The starting design is a helical minibinder of 64 residues, modelled against the chi subunit of DNA polymerase III from a gammaproteobacterium.

Target: MTRIDFYILASDDPRQRLVTACRIAEKAWRQGMRVFLHAPEQAQALDDLLWTFSSGSFVPHGLQDDEDAPEQPVLVGTGGEPGPEHADVLINLSDEIPPFFTRFRRLAEVLHRSPPVLEQGRARFRHYRERGYELHTHNL

Starting design: MTFDEFVDEAKKIAEFLIEKGSKEEIFNLMEDLKEIFMENREKLSKENYLKLKEISLKLSEKLN

Predicted starting complex, target first:
């Protein structure tokens, strides 16, 4: 059953939400996991950011629609469910519950502190809790 | 030198370092590739970008 981790940022900065997602993806990749970043409206920005988000960091990654997608350990989603090669960690950067999340071992919800993002995050948290998922909260 | 030629040369260097190079040499090449990306993002063709991603994947596998 999918484990769910909520990461709540101190700031309301949308850019810092993306940087945090990159750091979560890097940590998971270094542990030998294959990661899918679900970001249908921000995929290109996240693809570029994965090159540059940290000095001394180098995270191999690809876009979901590119031919190298099955080979890349970190995959940036453009809208749909990923192929079977990515089932360890799902990072949700959308405002909705990804319907395919249950095939992943772990789901990371990343929230910055703007009021609409927090309210939508609380609704998703209640949804997971009511269905008995294992939930963890990280205040960053 | 064109970006096509540069990326092809970078691939040859990466293949050599993967077989014969130290982890320090591999790390330095990876840092050079990041600098090239940051300086040239707007000029990179899709084909060259995918080649850089392939090179980066192979180098990172050697370091991990």
């Amino acid at each position: 059953m999918t484990r769910i981790d909520f990461y709540i940022l101190a700031s309301d900065d949308p850019r810092q939400r993306l940087v945090t997602a990159c750091r979560i993806a890097e940590k998971a990749w270094r542990q030998g996991m294959r990661v899918f970043l679900h970001a249908p409206e921000q995929a290109q920005a996240l693809d570029d950011l994965l090159w540059t988000f940290s000095s001394g960091s180098f995270v191999p990654h690809g876009l979901q629609d590119d031919e190298d997608a099955p080979e890349q350990p970190v995959l940036v989603g453009t809208g749909g469910e990923p192929g079977p090669e990515h089932a360890d960690v799902l990072i949700n950067l959308s405002d909705e519950i990804p319907p395919f999340f249950t095939r992943f071992r772990r789901l990371a919800e990343v929230l910055h502190r703007s009021p609409p993002v927090l309210e939508q995050g609380r609704a998703r948290f209640r949804h997971y809790r009511e269905r008995g998922y294992e939930l963890h909260t990280h205040n960053l | 030198m064109t970006f096509d030629e540069f990326v092809d040369e970078a691939k040859k260097i990466a293949e050599f370092l993967i077989e014969k190079g130290s982890k320090e040499e591999i790390f330095n090449l990876m840092e050079d590739l990041k600098e090239i990306f940051m300086e040239n993002r707007e000029k990179l063709s899709k084909e060259n970008y995918l080649k850089l991603k392939e090179i980066s994947l192979k180098l990172s596998e050697k370091l991990n």

The binder sits on its second and third helices. On helix 2, F37 and M38 cover the target's D48, W51 and T52, while R41 forms a salt bridge with D48. Binder K34 hydrogen-bonds to the loop backbone at target S54 and S57. On helix 3, K46 and K53 pair with target D66 and D47, and L57 and S60 rest on target P60.

All structures and outcomes here come from prediction, and none has been measured in a laboratory. Each mutant is made from, and compared with, the best design so far, called the template.

## Mutant 1

L50→S + K53→Q makes predicted binding much weaker. In the template, L50 lies against target D66 and E67, and K53 pairs with target D47. The mutant has no reliable pose, so lost packing and lost charge are only possible explanations.

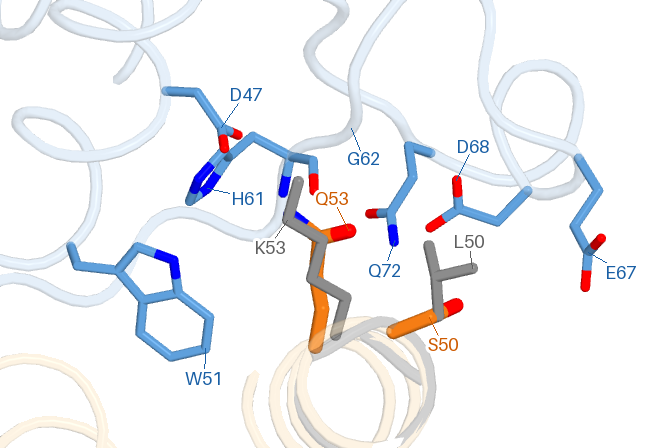
L50→S + K53→Q on the template's pose near target D47, H61 and E67, with old side chains gray, new ones orange and target residues blue. These views use one predicted model apiece and draw its polar contacts as dashes; some don't hold up in repeat predictions, and the text doesn't count them.

## Mutant 2

With R41→H + L57→A, computed binding goes down. Histidine, shorter and mostly neutral, only grazes target D48 where arginine made a salt bridge. Alanine touches target F58 but gives up leucine's contacts with target P60, E71 and P73. Either loss could contribute.

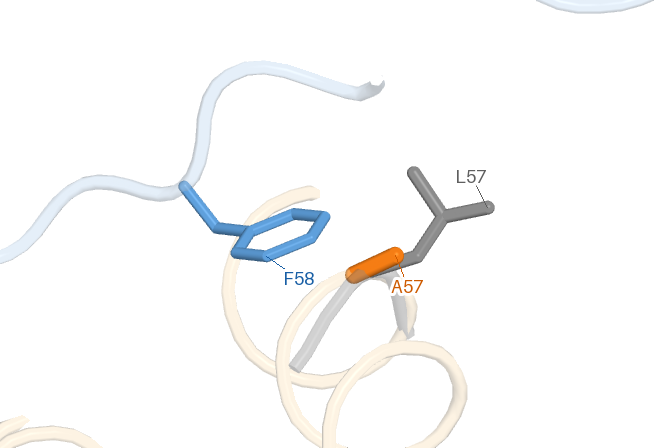
L57→A beside target F58, with the old binder laid onto the new pose.

## Mutant 3

For K53→Y + S60→V, predicted binding is far weaker, and the binder's placement is uncertain. Tyrosine cannot reproduce the salt bridge to target D47, and branched valine may fit poorly where serine met target W29 and P60.

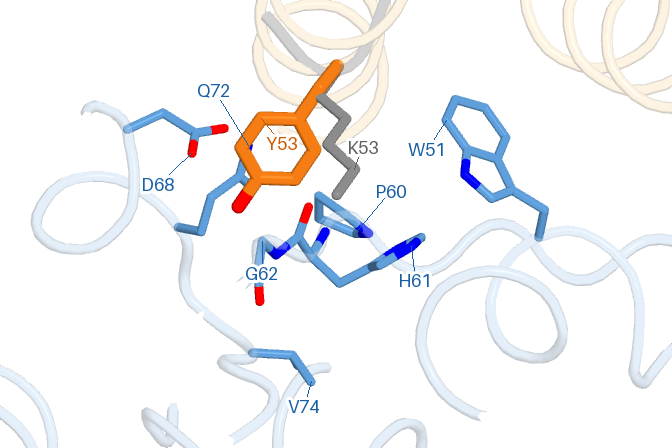
K53→Y on the template's pose near target W51, H61 and D68.

## Mutant 4

Computed binding drops sharply with Y49→M + L52→E, leaving no trustworthy pose. Methionine lacks the hydroxyl of Y49, which hydrogen-bonded to target D47 and W51. L52 hardly reached target W51, but glutamate there may bring unwelcome charge toward an acidic surface.

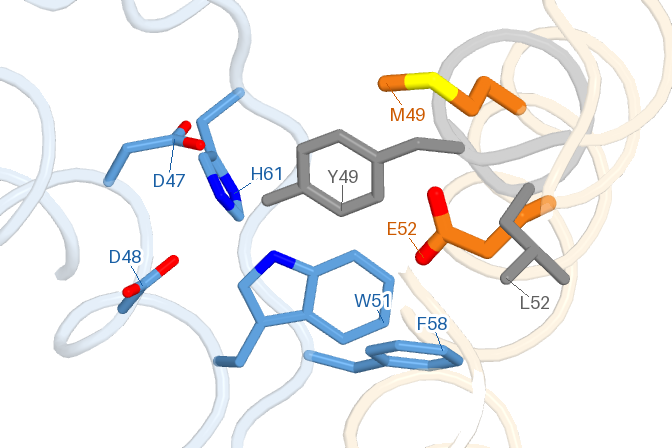
Y49→M + L52→E near target D47, D48 and W51.

## Mutant 5

K34→N + K53→M sends computed binding far down. Asparagine may be too short to reach the backbone of target S54 and S57, and methionine keeps much of lysine's shape without its charge. No dependable pose emerges to test either idea.

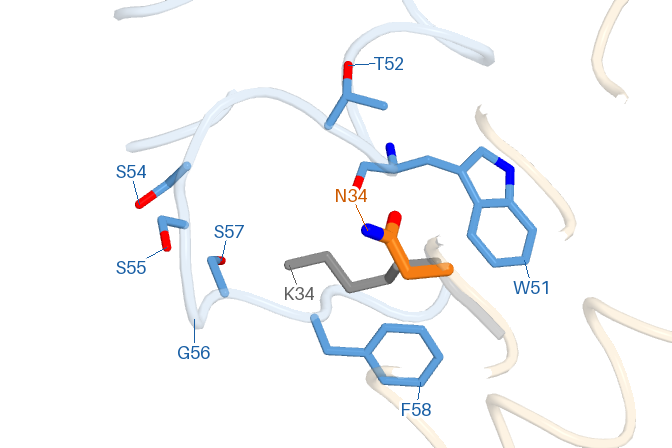
K34→N on the template's pose near target S54, S57 and F58.

## Mutant 6

Predicted binding is much weaker after M38→I + R41→G, and the complex is poorly defined. Isoleucine puts a branch where flexible methionine met target T52. Glycine removes the side chain that paired with target D48 and may also loosen the helix.

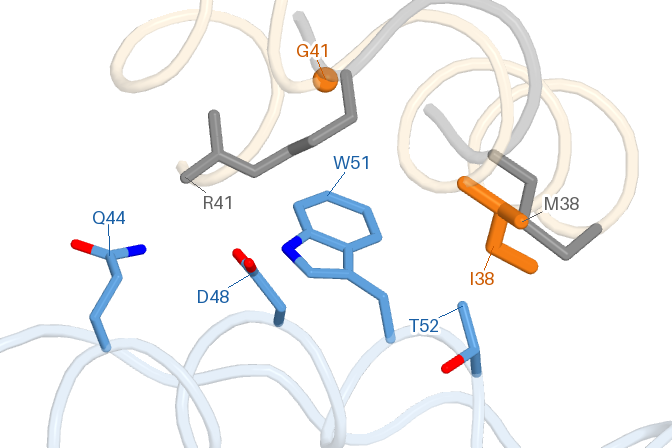
M38→I + R41→G on the template's pose near target D48, W51 and T52.

## Mutant 7

F27→L + K53→R leaves computed binding about level. Position 27 only brushes target G56 with either residue. Arginine trades lysine's salt bridge to target D47 for bridges to target D66 and D68, and rests on target G62. This suggests that a positive charge here can find alternative partners. The starting design remains the template.

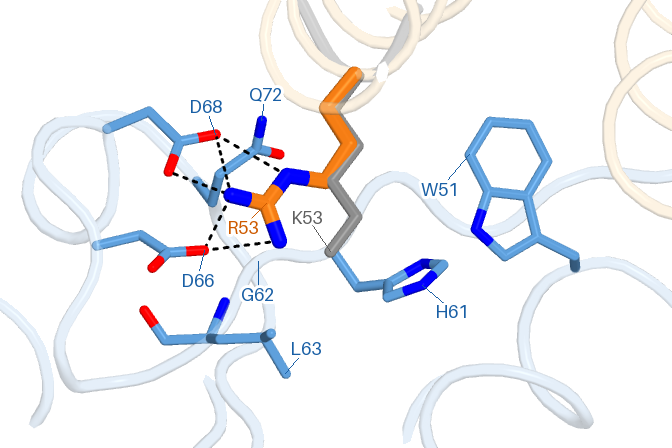
K53→R near target G62, D66 and D68.

## Mutant 8

With E31→L + K34→S + Y49→P, computed binding falls steeply and no clear pose survives. E31 had little contact with target G56, but serine lacks the reach of K34 toward the target loop. Proline within helix 3 may also distort the binder itself.

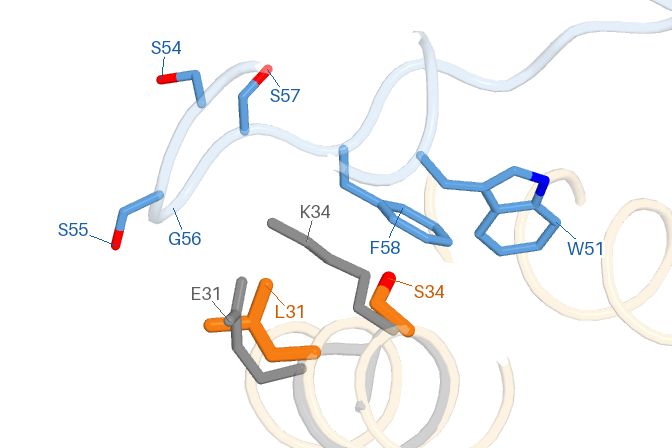
E31→L + K34→S on the template's pose near target S54, G56 and S57.

## Mutant 9

R41→Q + L50→F + L57→M gives much weaker predicted binding. Glutamine cannot form a salt bridge with target D48, and the other edits reshape the packing against target D66, E67 and P60. The pose is too uncertain to apportion the loss.

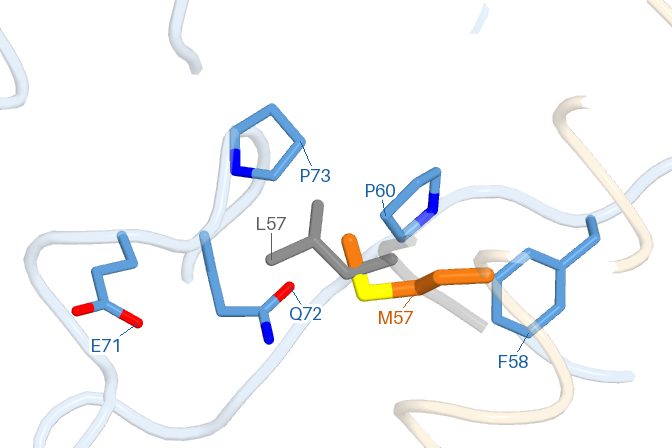
L57→M near target F58, P60 and P73.

## Mutant 10

Computed binding goes far down for R41→K + K53→E + N64→H, with no settled pose. Position 41 stays positive, and histidine replaces a terminal residue that touched target W29. Charge reversal at 53, near target D47, D66 and D68, is a plausible cause, though it is not tested alone.

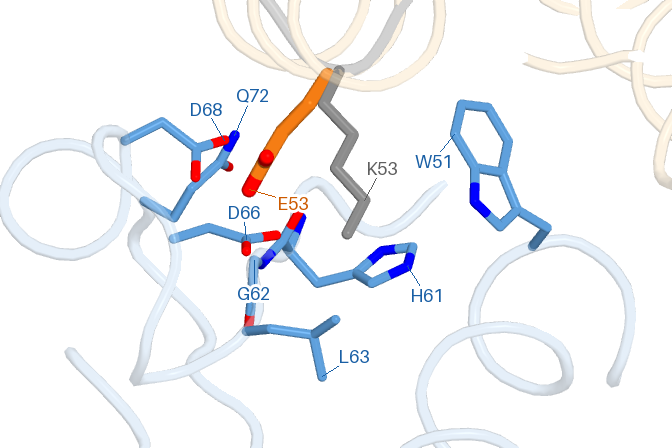
K53→E on the template's pose near target H61, D66 and D68.

## Mutant 11

With Y49→S + S56→A, predicted binding is stronger. Serine gives up tyrosine's hydrogen bonds and packing at target D47 and W51, and only skims target D68. Alanine keeps the contact with target F58 and generally suits a helix better than serine.

The pose shifts: binder F27 and M30 settle onto the target's S55–S57 loop, while F37 leaves target D48 and T52. A smaller residue at 49 may permit this reseating, but the edits cannot be credited separately. Both enter the new template.

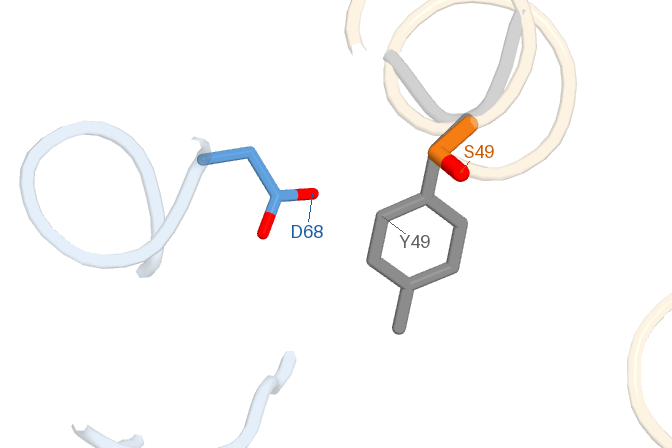
Y49→S near target D68, with the old binder laid onto the new pose.

## Mutant 12

K34→Q + M38→Y + S60→Q makes computed binding fall a long way. Both glutamines still hydrogen-bond to the target backbone, but position 34 no longer packs on target W51 and F58. Tyrosine scarcely meets target T52, whereas methionine covered D48, W51 and T52. Backbone hydrogen bonds apparently do not make up for the lost packing.

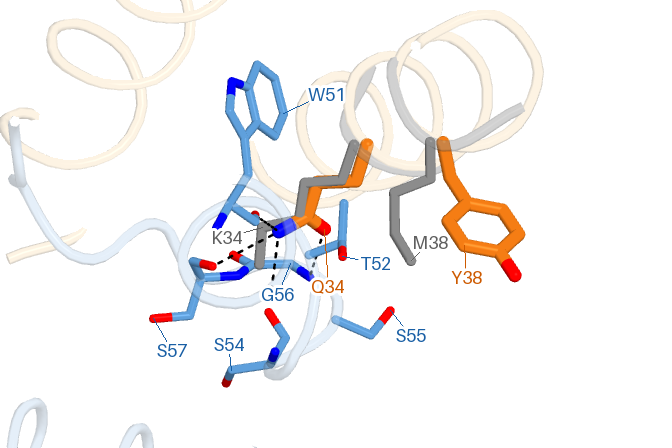
K34→Q + M38→Y near target W51, T52 and S54, with the old binder laid onto the new pose.

## Mutant 13

For R41→L + N64→T, predicted binding is far weaker. In this template, R41 forms salt bridges with target D47 and D48, and N64 hydrogen-bonds to the backbone of target G56. Neither replacement holds a consistent contact, and binder S60 loses its packing on target S57 and F58. Leucine offers the acidic pair no charge, which probably contributes.

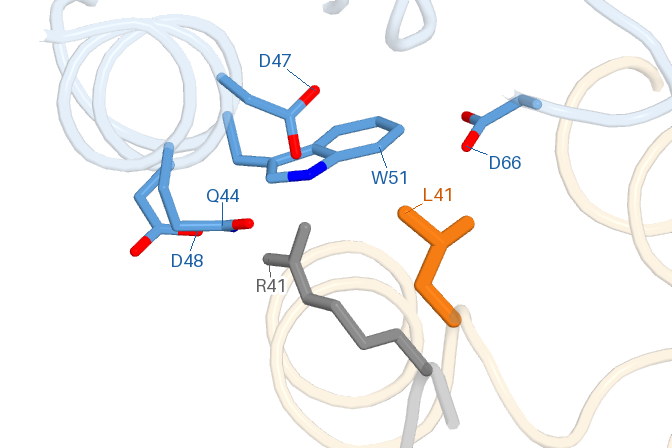
R41→L near target D47, D48 and W51.

## Mutant 14

Computed binding goes up with F37→G + M38→F + N64→Q. Glycine all but abandons target W51, while the new phenylalanine packs on W51 and D48. Removing one ring may make room for the other. Glutamine loses the hydrogen bond to target G56 and only lightly touches that region.

Elsewhere, binder K34 gains packing on target T52, and K46 pairs with target D66. Binder R41 lets go of target D47 but adds packing on D48. No edit is isolated, and all three are carried into the template.

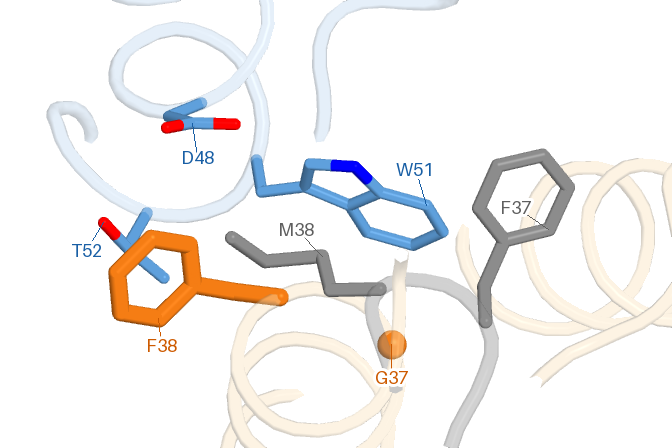
F37→G + M38→F near target D48, W51 and T52.

## Mutant 15

F38→Y + R41→Y leaves predicted binding much weaker and the pose unresolved. The first edit adds a hydroxyl to the ring lying on target D48 and W51, and the second removes the charge paired with D48. Either could disturb this patch.

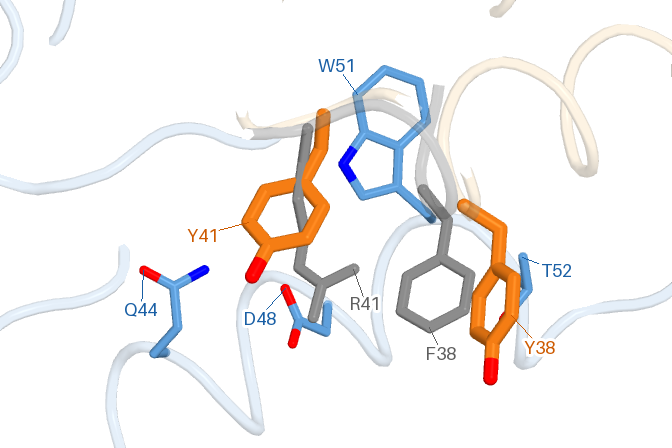
F38→Y + R41→Y on the template's pose near target D48, W51 and T52.

## Mutant 16

With L50→V + L57→A, computed binding goes down. Valine preserves the contact with target D68, but alanine hardly reaches target F58 and P60, where leucine packed on W29 and P60. Binder K34 and R41 also lose packing, and a new hydrogen bond from Q64 to target R30 does not compensate. As in mutant 2, shortening L57 is a likely contributor.

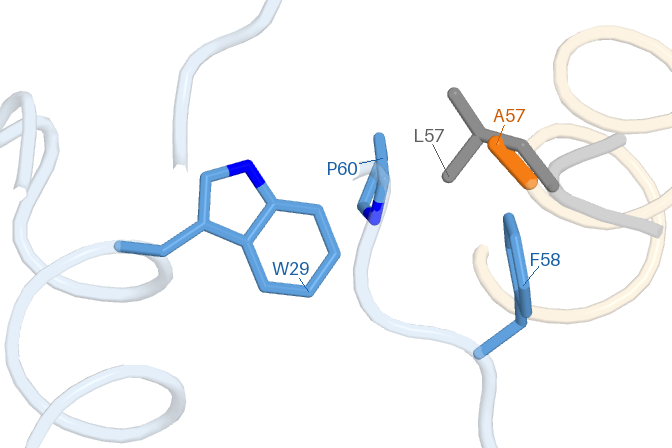
L57→A near target W29, F58 and P60.

## The final design

The best design is mutant 14, which carries F37→G + M38→F + Y49→S + S56→A + N64→Q. Its predicted binding is much stronger than the starting design's, and its interface is modelled with confidence.

Final design: MTFDEFVDEAKKIAEFLIEKGSKEEIFNLMEDLKEIGFENREKLSKENSLKLKEIALKLSEKLQ

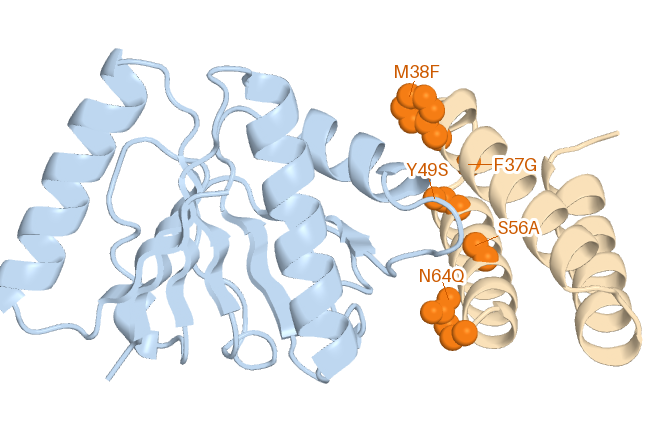
The whole final complex, with the target pale blue, the binder pale orange and side chains that differ from the start as orange spheres.

## What this target wants

The predictions favor positive charges facing the target's acidic residues: binder R41 at D48, and K46 at D66. Position 53 appears to accept lysine or arginine, and the final lysine lies along target W51, F58 and H61. Binder K34 combines a long stem that packs on target W51, T52 and F58 with hydrogen bonds to the loop backbone.

Hydrophobic packing is favored from F38 on target W51, alongside glycine at 37, and from L57 on target W29 and P60. Binder F27 and M30 cover the loop around target G56, and L50 rests on target D68. Small residues suit positions 49, 56 and 60, with A56 and S60 lying against target F58.

The predictions argue against replacing R41 or K34, neutralizing or reversing the charge at 53, trimming L57 to alanine, and placing tyrosine at 38 or proline in helix 3. Because every mutant combines edits, these preferences are inferred from recurring patterns and contacts.